Client: What is the target?

Consultant: It is Prp, a ribosomal processing cysteine protease from a Bacillota bacterium. The site combines a helical stretch with neighbouring strands and loops.

Client: The target sequence is: MIEIKVKRDNKGNPVNIEIQGHALFAPHGNDIVCAAVSVLTQTIIFALEDLVGLKLPVKMEEGYLLIAPPAKMGKEQEEKCHLLLETMLLGLEETAKAYPRYILFKD

The starting nanobody is: QVQLQESGGGLVQAGGSLRLSCAASGSISGGYTATWYRQAPGKQREWVATMMLVFFRKYASSVEGRFTLSRDNAKNTVYLQMNSLKPEDTAVYYCNLSPSRGSYWGQGTQVTVSS

The two are predicted to dock like this:
Amino acid sequence: MIEIKVKRDNKGNPVNIEIQGHALFAPHGNDIVCAAVSVLTQTIIFALEDLVGLKLPVKMEEGYLLIAPPAKMGKEQEEKCHLLLETMLLGLEETAKAYPRYILFKD
Amino acid sequence: QVQLQESGGGLVQAGGSLRLSCAASGSISGGYTATWYRQAPGKQREWVATMMLVFFRKYASSVEGRFTLSRDNAKNTVYLQMNSLKPEDTAVYYCNLSPSRGSYWGQGTQVTVSS
Repeated sequence: MIEIKVKRDNKGNPVNIEIQGHALFAPHGNDIVCAAVSVLTQTIIFALEDLVGLKLPVKMEEGYLLIAPPAKMGKEQEEKCHLLLETMLLGLEETAKAYPRYILFKD
Repeated sequence: QVQLQESGGGLVQAGGSLRLSCAASGSISGGYTATWYRQAPGKQREWVATMMLVFFRKYASSVEGRFTLSRDNAKNTVYLQMNSLKPEDTAVYYCNLSPSRGSYWGQGTQVTVSS
């Protein structure tokens, strides 16, 4: 199972996104749920770094990924960062709807 | 500038094990896809294994169950653990790290498996 935990500030913006575990949908190389989570997270990390110009504090370990916005951002960067993070969460939520036994959003 | 250095190759008897390392120096985003290839003399380069971030790995059928990919992002290093080596695994092994806008290759490390 993949577990996703989102912390939000008082304005509802994501400030901490923690993703951990493995879907265990299929063996390595055939686990389409793990592949979908990897593509969604990698694409947004790349977009934040290359398209928005943010140095993103990301912690990575085996089956563990922590994504948080930088503490200091310009106003335009902040808006783009929040949009991209919400876009990632939208994709992860739709994936969880399709594979409800394999992805869980936690409080 | 990013530079990759493969290491851990050498001569080993069939059934033995080796651990290859691919260390990146310089500034590289930690979100890269890591891929190993190999090339035997007179043959085309062959895909061996791929790791996308920390959730997804895929292996060539010829190495499935014998080789294991892993990464240590704090050290910017990717590992290929090779167990139950066979003479047909003899090749130069190449590491590729692909961040968003780039593709970096090492010089390769020789693996020779004697029968």

Consultant: Numbering runs sequentially along each chain, not by an antibody scheme. Mutations are always in the nanobody, and the residues it contacts are the target's. All structures and outcomes here are computed, not measured in an assay.

Client: What about S29N, V54I, S98D and S100L together? S29 hydrogen-bonds to E49, V54 touches M60 and E61 and bonds to the G63 backbone, S98 grazes F46, and S100 touches F46 and bonds to D50.

Consultant: This variant is predicted to bind worse than the parent sequence. N29 bonds to E49 and D50, and D98 still grazes F46. I54 keeps only E61, while L100 touches F46, D50 and L51 without a hydrogen bond. The lost bonds may matter, but no mutation is isolated.

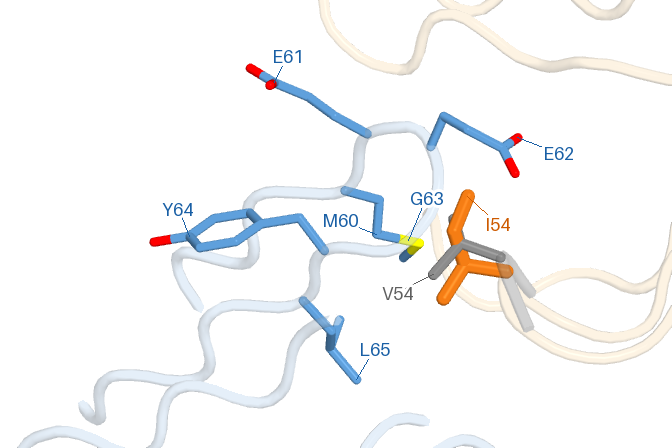
V54I beside target residues M60 to L65, with the old side chain gray, the new one orange and the target's residues blue. The close-ups each come from a single predicted structure, whose polar contacts are dashed; the description keeps to bonds found in a majority of the models.

Client: And F56V? In CDR2, F56 rests against the target's G29 and A35, and its backbone bonds to S38.

Consultant: It scores far below the parent sequence. V56 touches C34 and A35 but loses G29 and the S38 bond. Valine is probably too short to replace the ring.

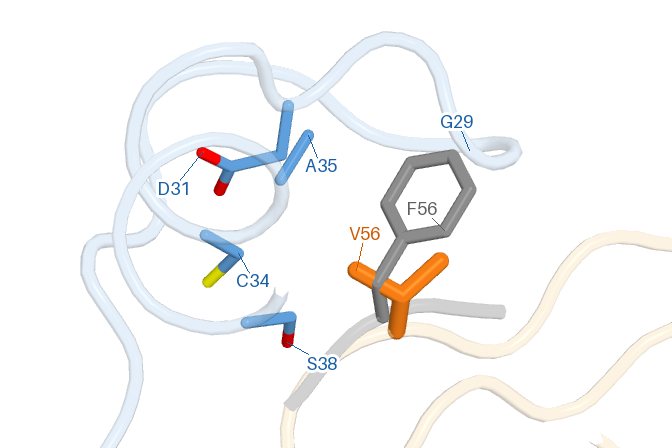
F56V with target G29, C34, A35 and S38.

Client: Next door, F55 sits among I19, V37, G63 and L65. What does F55Y do?

Consultant: It is predicted to bind much worse. Y55 bonds to the backbone of I19 and Q20 but leaves L65, and the nanobody's G31 and V54 lose their bonds to Q42 and G63. Accommodating a hydroxyl in this largely nonpolar pocket seems to disturb the wider fit.

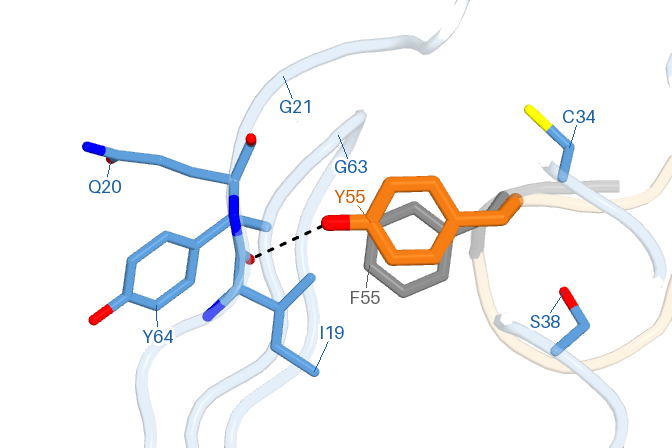
F55Y with target I19, Q20, C34 and G63.

Client: Consider G30T, M52P, P99K and S100L. G30 skims M60, M52 touches S38 and V39 with a backbone bond to S38, P99 skims F46, and S100 meets F46 and D50.

Consultant: The set strongly underperforms in silico. T30 leans on M60, K99 forms a salt bridge with E49, and L100 again gives up the D50 bond. P52 bonds to Q42 instead of S38. Proline lacks a backbone NH and could distort CDR2, though any of the four may contribute.

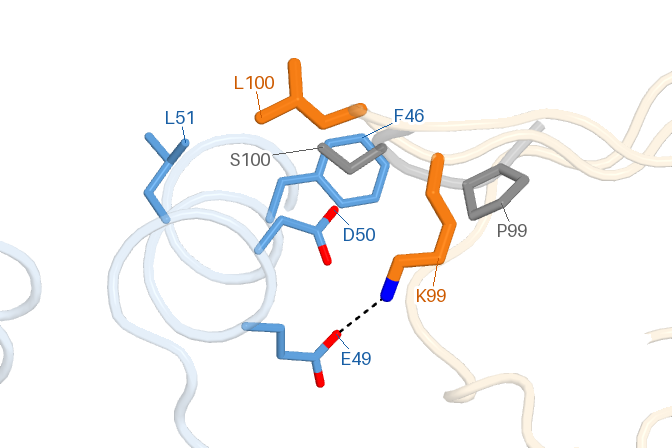
S100L and P99K with target F46, E49, D50 and L51.

Client: How about L53I, where leucine lies against T41, Q42 and M60?

Consultant: It scores about level with the parent sequence. I53 trades T41 for S38 and keeps the other two, so a similarly sized hydrophobe appears to serve equally well.

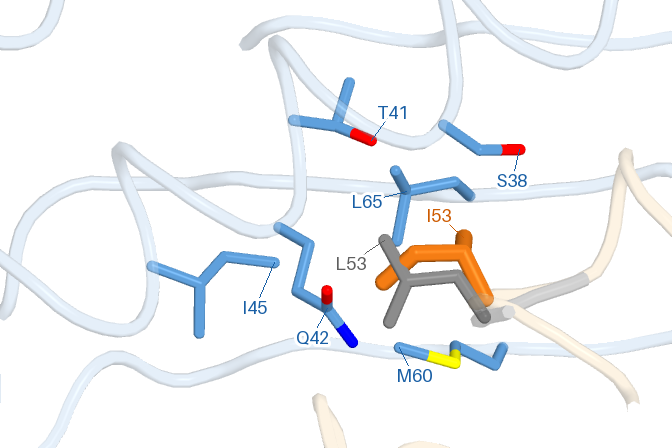
L53I with target S38, T41, Q42 and M60.

Client: What happens with S29L, at the CDR1 serine that bonds to E49?

Consultant: By the model, it is far less likely to bind. L29 finds no lasting contact, and the nanobody's G31 and S100 lose their bonds to Q42 and D50. Leucine cannot hydrogen-bond to a carboxylate, which plausibly loosens this edge.

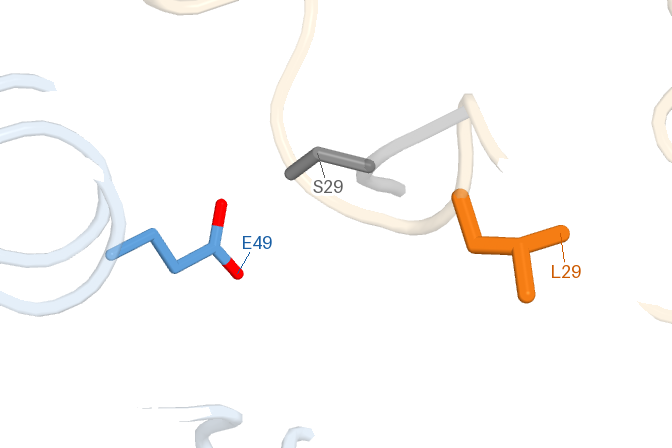
S29L with target E49.

Client: Take Y32F, L53F, F56Y and G102D. Y32 brushes Q42 and F46, L53 touches T41, Q42 and M60, F56 meets G29, A35 and S38, and G102 has no persistent partner.

Consultant: This variant is predicted to bind better and becomes the parent sequence. F53 additionally reaches I45 and L65, while Y56 adds C34 and a bond to the target's G29 backbone. F32 and D102 gain nothing. Fuller packing and the extra bond are plausible causes, but their shares are unknown.

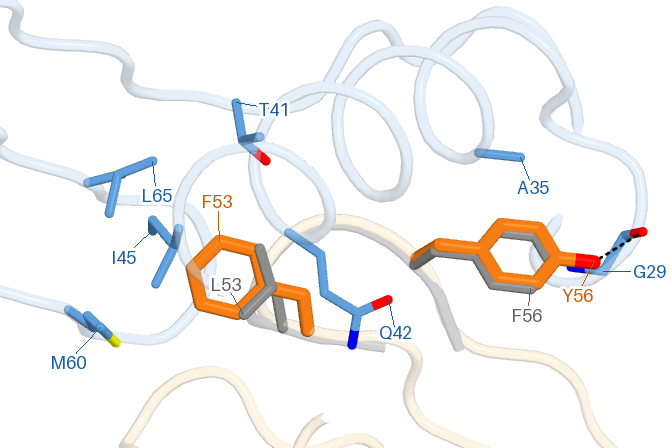
L53F and F56Y with target G29, A35, I45, M60 and L65.

Client: What of G30T, G31L, Y56F and S100L? G30 skims M60, G31's backbone bonds to Q42, Y56 bonds to G29 and S38, and S100 bonds to D50.

Consultant: Together they are predicted to destabilize the complex greatly. T30 still only skims M60, L31 meets I45 and F46 but loses the Q42 bond, F56 drops the G29 bond, and L100 keeps only F46. The nanobody's S29 and T33 lose their bonds too, suggesting a broadly disrupted polar network.

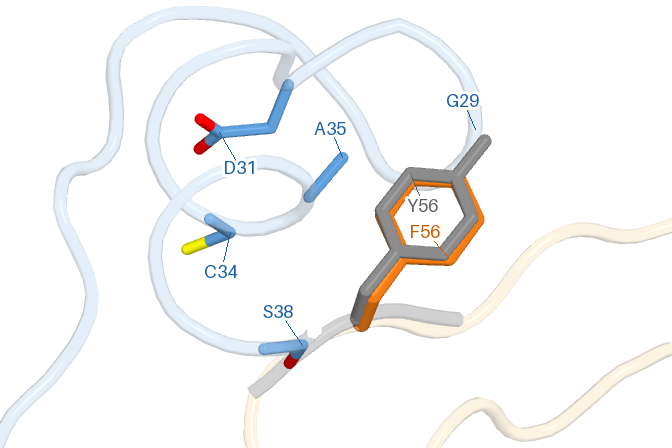
Y56F with target G29, C34, A35 and S38.

Client: And P99A in CDR3, where proline makes only glancing contact with F46?

Consultant: It outperforms the parent sequence in silico and is carried forward. A99 settles against F46, as does the nanobody's S29. Removing proline's constraint may let the loop sit closer.

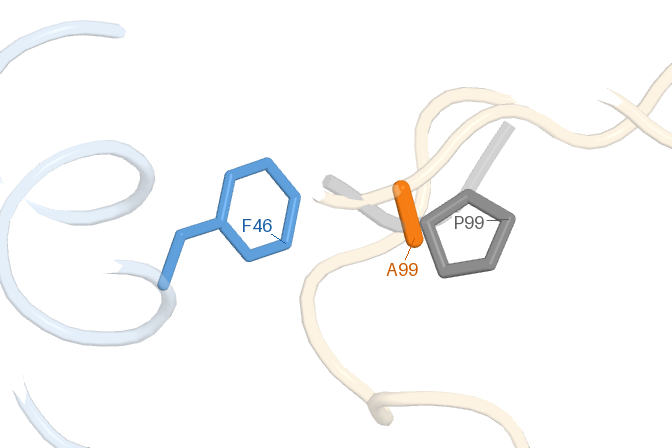
P99A with target F46.

Client: R57 has a salt bridge with E62 and a backbone bond to the target's G29. How does R57H fare?

Consultant: Predicted binding is essentially unchanged, and arginine stays. H57 loses the backbone bond but touches and hydrogen-bonds to E62, so the salt bridge seems replaceable.

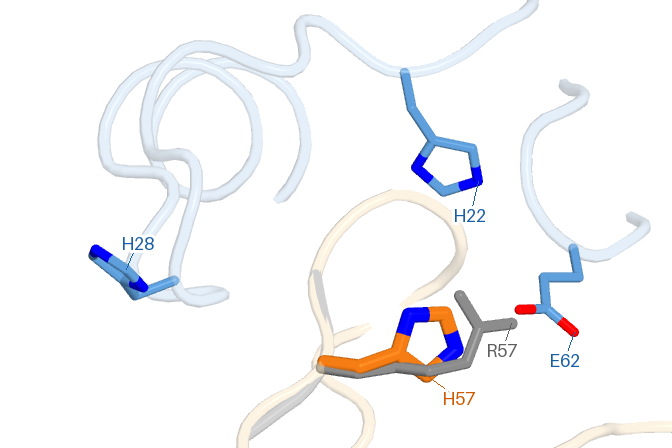
R57H with target H22, H28 and E62.

Client: Suppose we combine F53T, V54I, R57Y and K58H. F53 spans T41, Q42, I45, M60 and L65, V54 meets E61 and G63, R57 bonds to G29 and E62, and K58 touches G29.

Consultant: That scores far below the parent sequence. I54 touches more of the target, Y57 bonds to both former partners, and H58 retains G29. T53 bonds to S38 but keeps only Q42 of the ring's contacts. That lost packing is a likely cause, though not an isolated one.

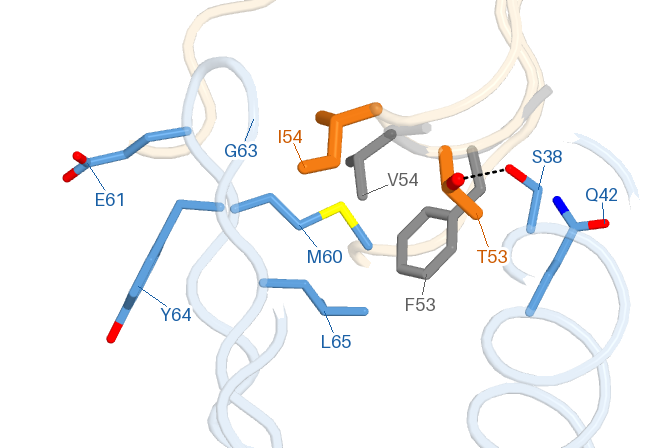
V54I and F53T with target S38, Q42, M60, E61 and Y64.

Client: What about reverting with F32Y? F32 just brushes Q42 and F46.

Consultant: It neither outperforms nor underperforms appreciably in silico, so F32 stays. Y32 makes the same faint contacts, suggesting Y32F contributed little to the earlier gain.

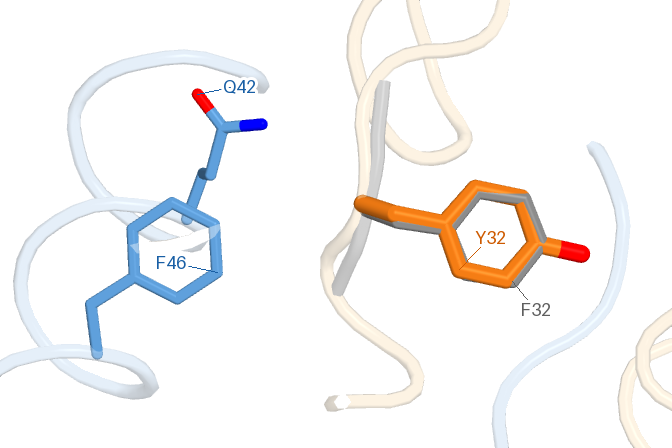
F32Y with target Q42 and F46.

Client: And G30V, at the CDR1 glycine that skims M60?

Consultant: It is predicted to stabilize the complex and joins the parent sequence. V30 nestles against V58 and M60, probably covering nonpolar surface that glycine leaves open. The nanobody's V54 also shifts, giving up E61 and its G63 bond to lie against M60, G63 and Y64.

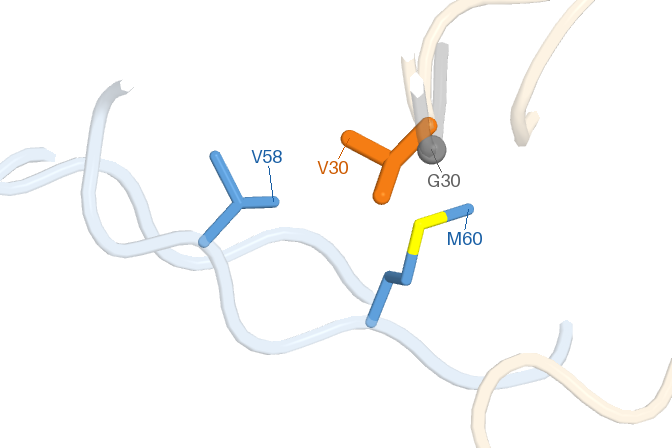
G30V with target V58 and M60.

Client: How do T33Y, Y56M, R57Y and S100I do? The existing residues bond to Q42, to G29 and S38, to E62, and to D50, respectively.

Consultant: The variant is far less likely to bind, by the model. No reliable binding arrangement emerges, so new contacts cannot be described. Replacing several polar partners at once may be too disruptive.

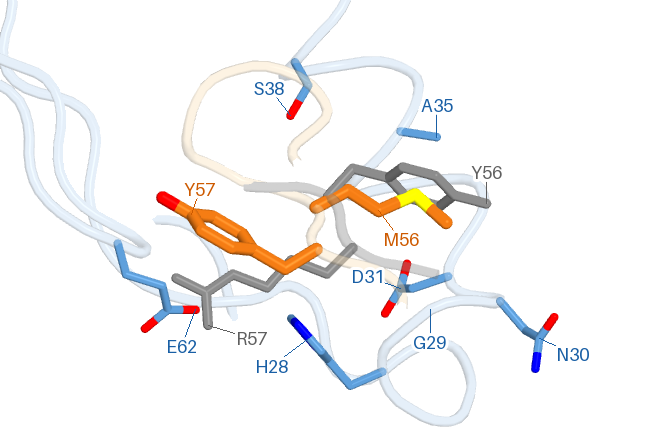
Y56M and R57Y with target G29, A35, S38 and E62.

Client: What about F55V? The ring still sits among I19, V37, G63 and L65, with a backbone bond to S38.

Consultant: Predicted binding is much worse. V55 keeps the bond but loses all those pocket contacts, touching H22 and C34 instead. Taken with F55Y, this suggests the pocket needs a large side chain without a polar tip.

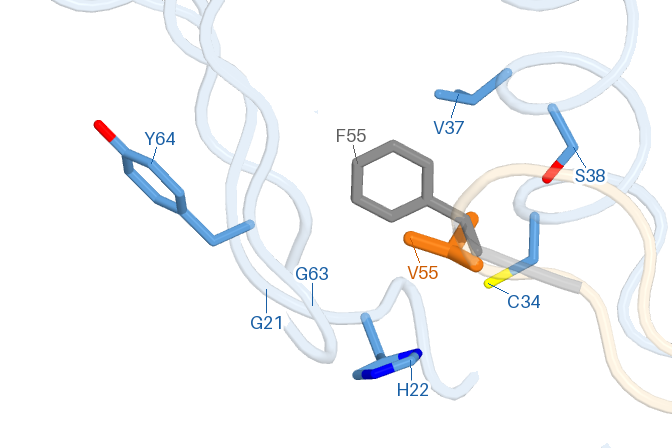
F55V with target H22, C34, V37 and S38.

Client: And M52I? M52 touches A35 and S38 and bonds to S38 through its backbone.

Consultant: The two score about the same, so methionine stays. I52 swaps A35 for V39 and keeps the backbone bond that proline lost, which may matter more than side-chain shape.

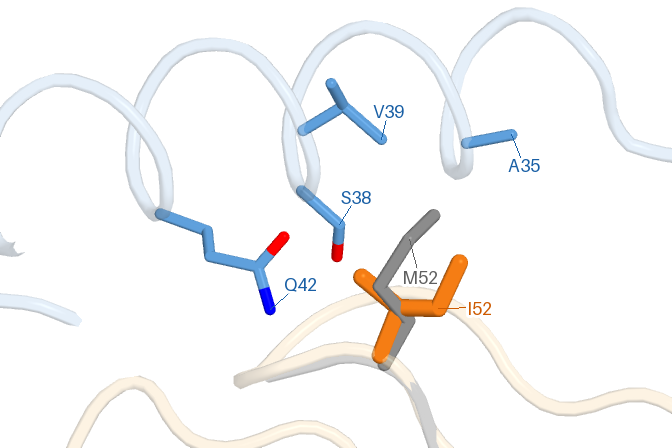
M52I with target A35, S38, V39 and Q42.

Client: What does G31M do, where glycine's backbone bonds to Q42?

Consultant: It underperforms badly in silico. M31 keeps that bond and adds I45, F46, V58 and M60, although the nanobody's S29 leaves F46 and V54 shifts. The contacts don't readily explain the drop. The loop may need glycine's size or flexibility, which would also fit the variant containing G31L.

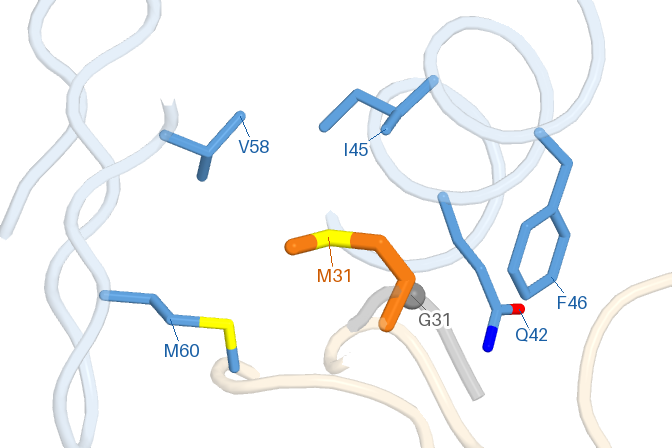
G31M with target Q42, I45, F46, V58 and M60.

Client: Consider G31N, F53D, R57N and A99S. G31 bonds to Q42, F53 covers the patch around I45 and M60, R57 pairs with E62, and A99 touches F46.

Consultant: This combination is predicted to bind far worse, and the model cannot place it with confidence. A charge on that nonpolar patch and the loss of glycine are both plausible causes, but cannot be separated from the other mutations.

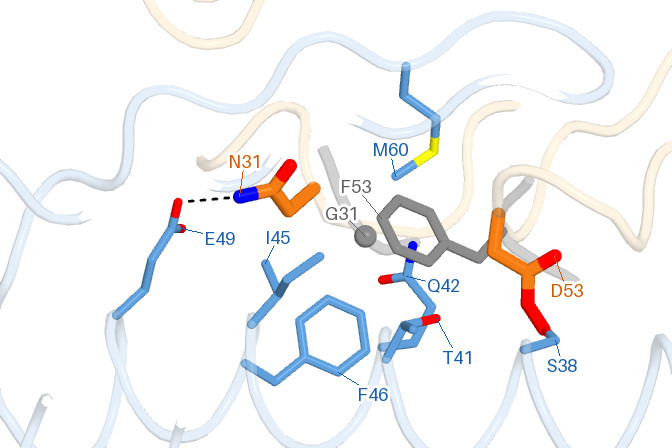
F53D and G31N with target T41, Q42, I45 and M60.

Client: Which design comes out best overall?

Consultant: The one carrying G30V, Y32F, L53F, F56Y, P99A and G102D. It is predicted to bind far better than the start, with a confidently modelled interface. Its sequence is: QVQLQESGGGLVQAGGSLRLSCAASGSISVGFTATWYRQAPGKQREWVATMMFVFYRKYASSVEGRFTLSRDNAKNTVYLQMNSLKPEDTAVYYCNLSASRDSYWGQGTQVTVSS

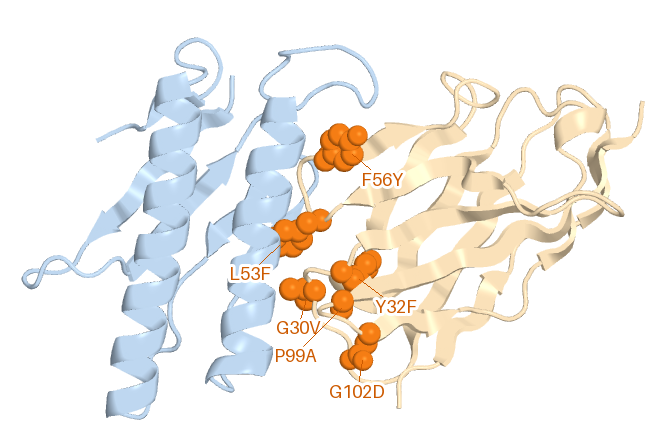
The final complex, with the target pale blue, the nanobody pale orange and side chains that differ from the start as orange spheres.

Client: So what does this target want from a binder?

Consultant: The predictions favor an aromatic CDR2 core: F55 in the pocket of I19, V37 and L65, F53 across I45 and M60, and Y56 against the target's G29, C34 and A35. The evidence for F55 is direct, while F53 and Y56 arrived together. Nearby, the nanobody's V30 covers V58 and M60, and its A99 fits against F46.

They also favor keeping the nanobody's polar links: S29 to E49, G31 and T33 to Q42, the CDR2 backbone to S38, and S100 to D50, although T33 and S100 were only changed in combinations. Positions 32, 52 and 57 tolerate tyrosine, isoleucine and histidine, respectively.

They disfavor valine at 55 or 56, tyrosine at 55, leucine at 29 and bulk at 31. Variants with a small polar residue at 53 or proline at 52 also fare poorly, with less certain blame. Extra contacts alone do not ensure better predicted binding.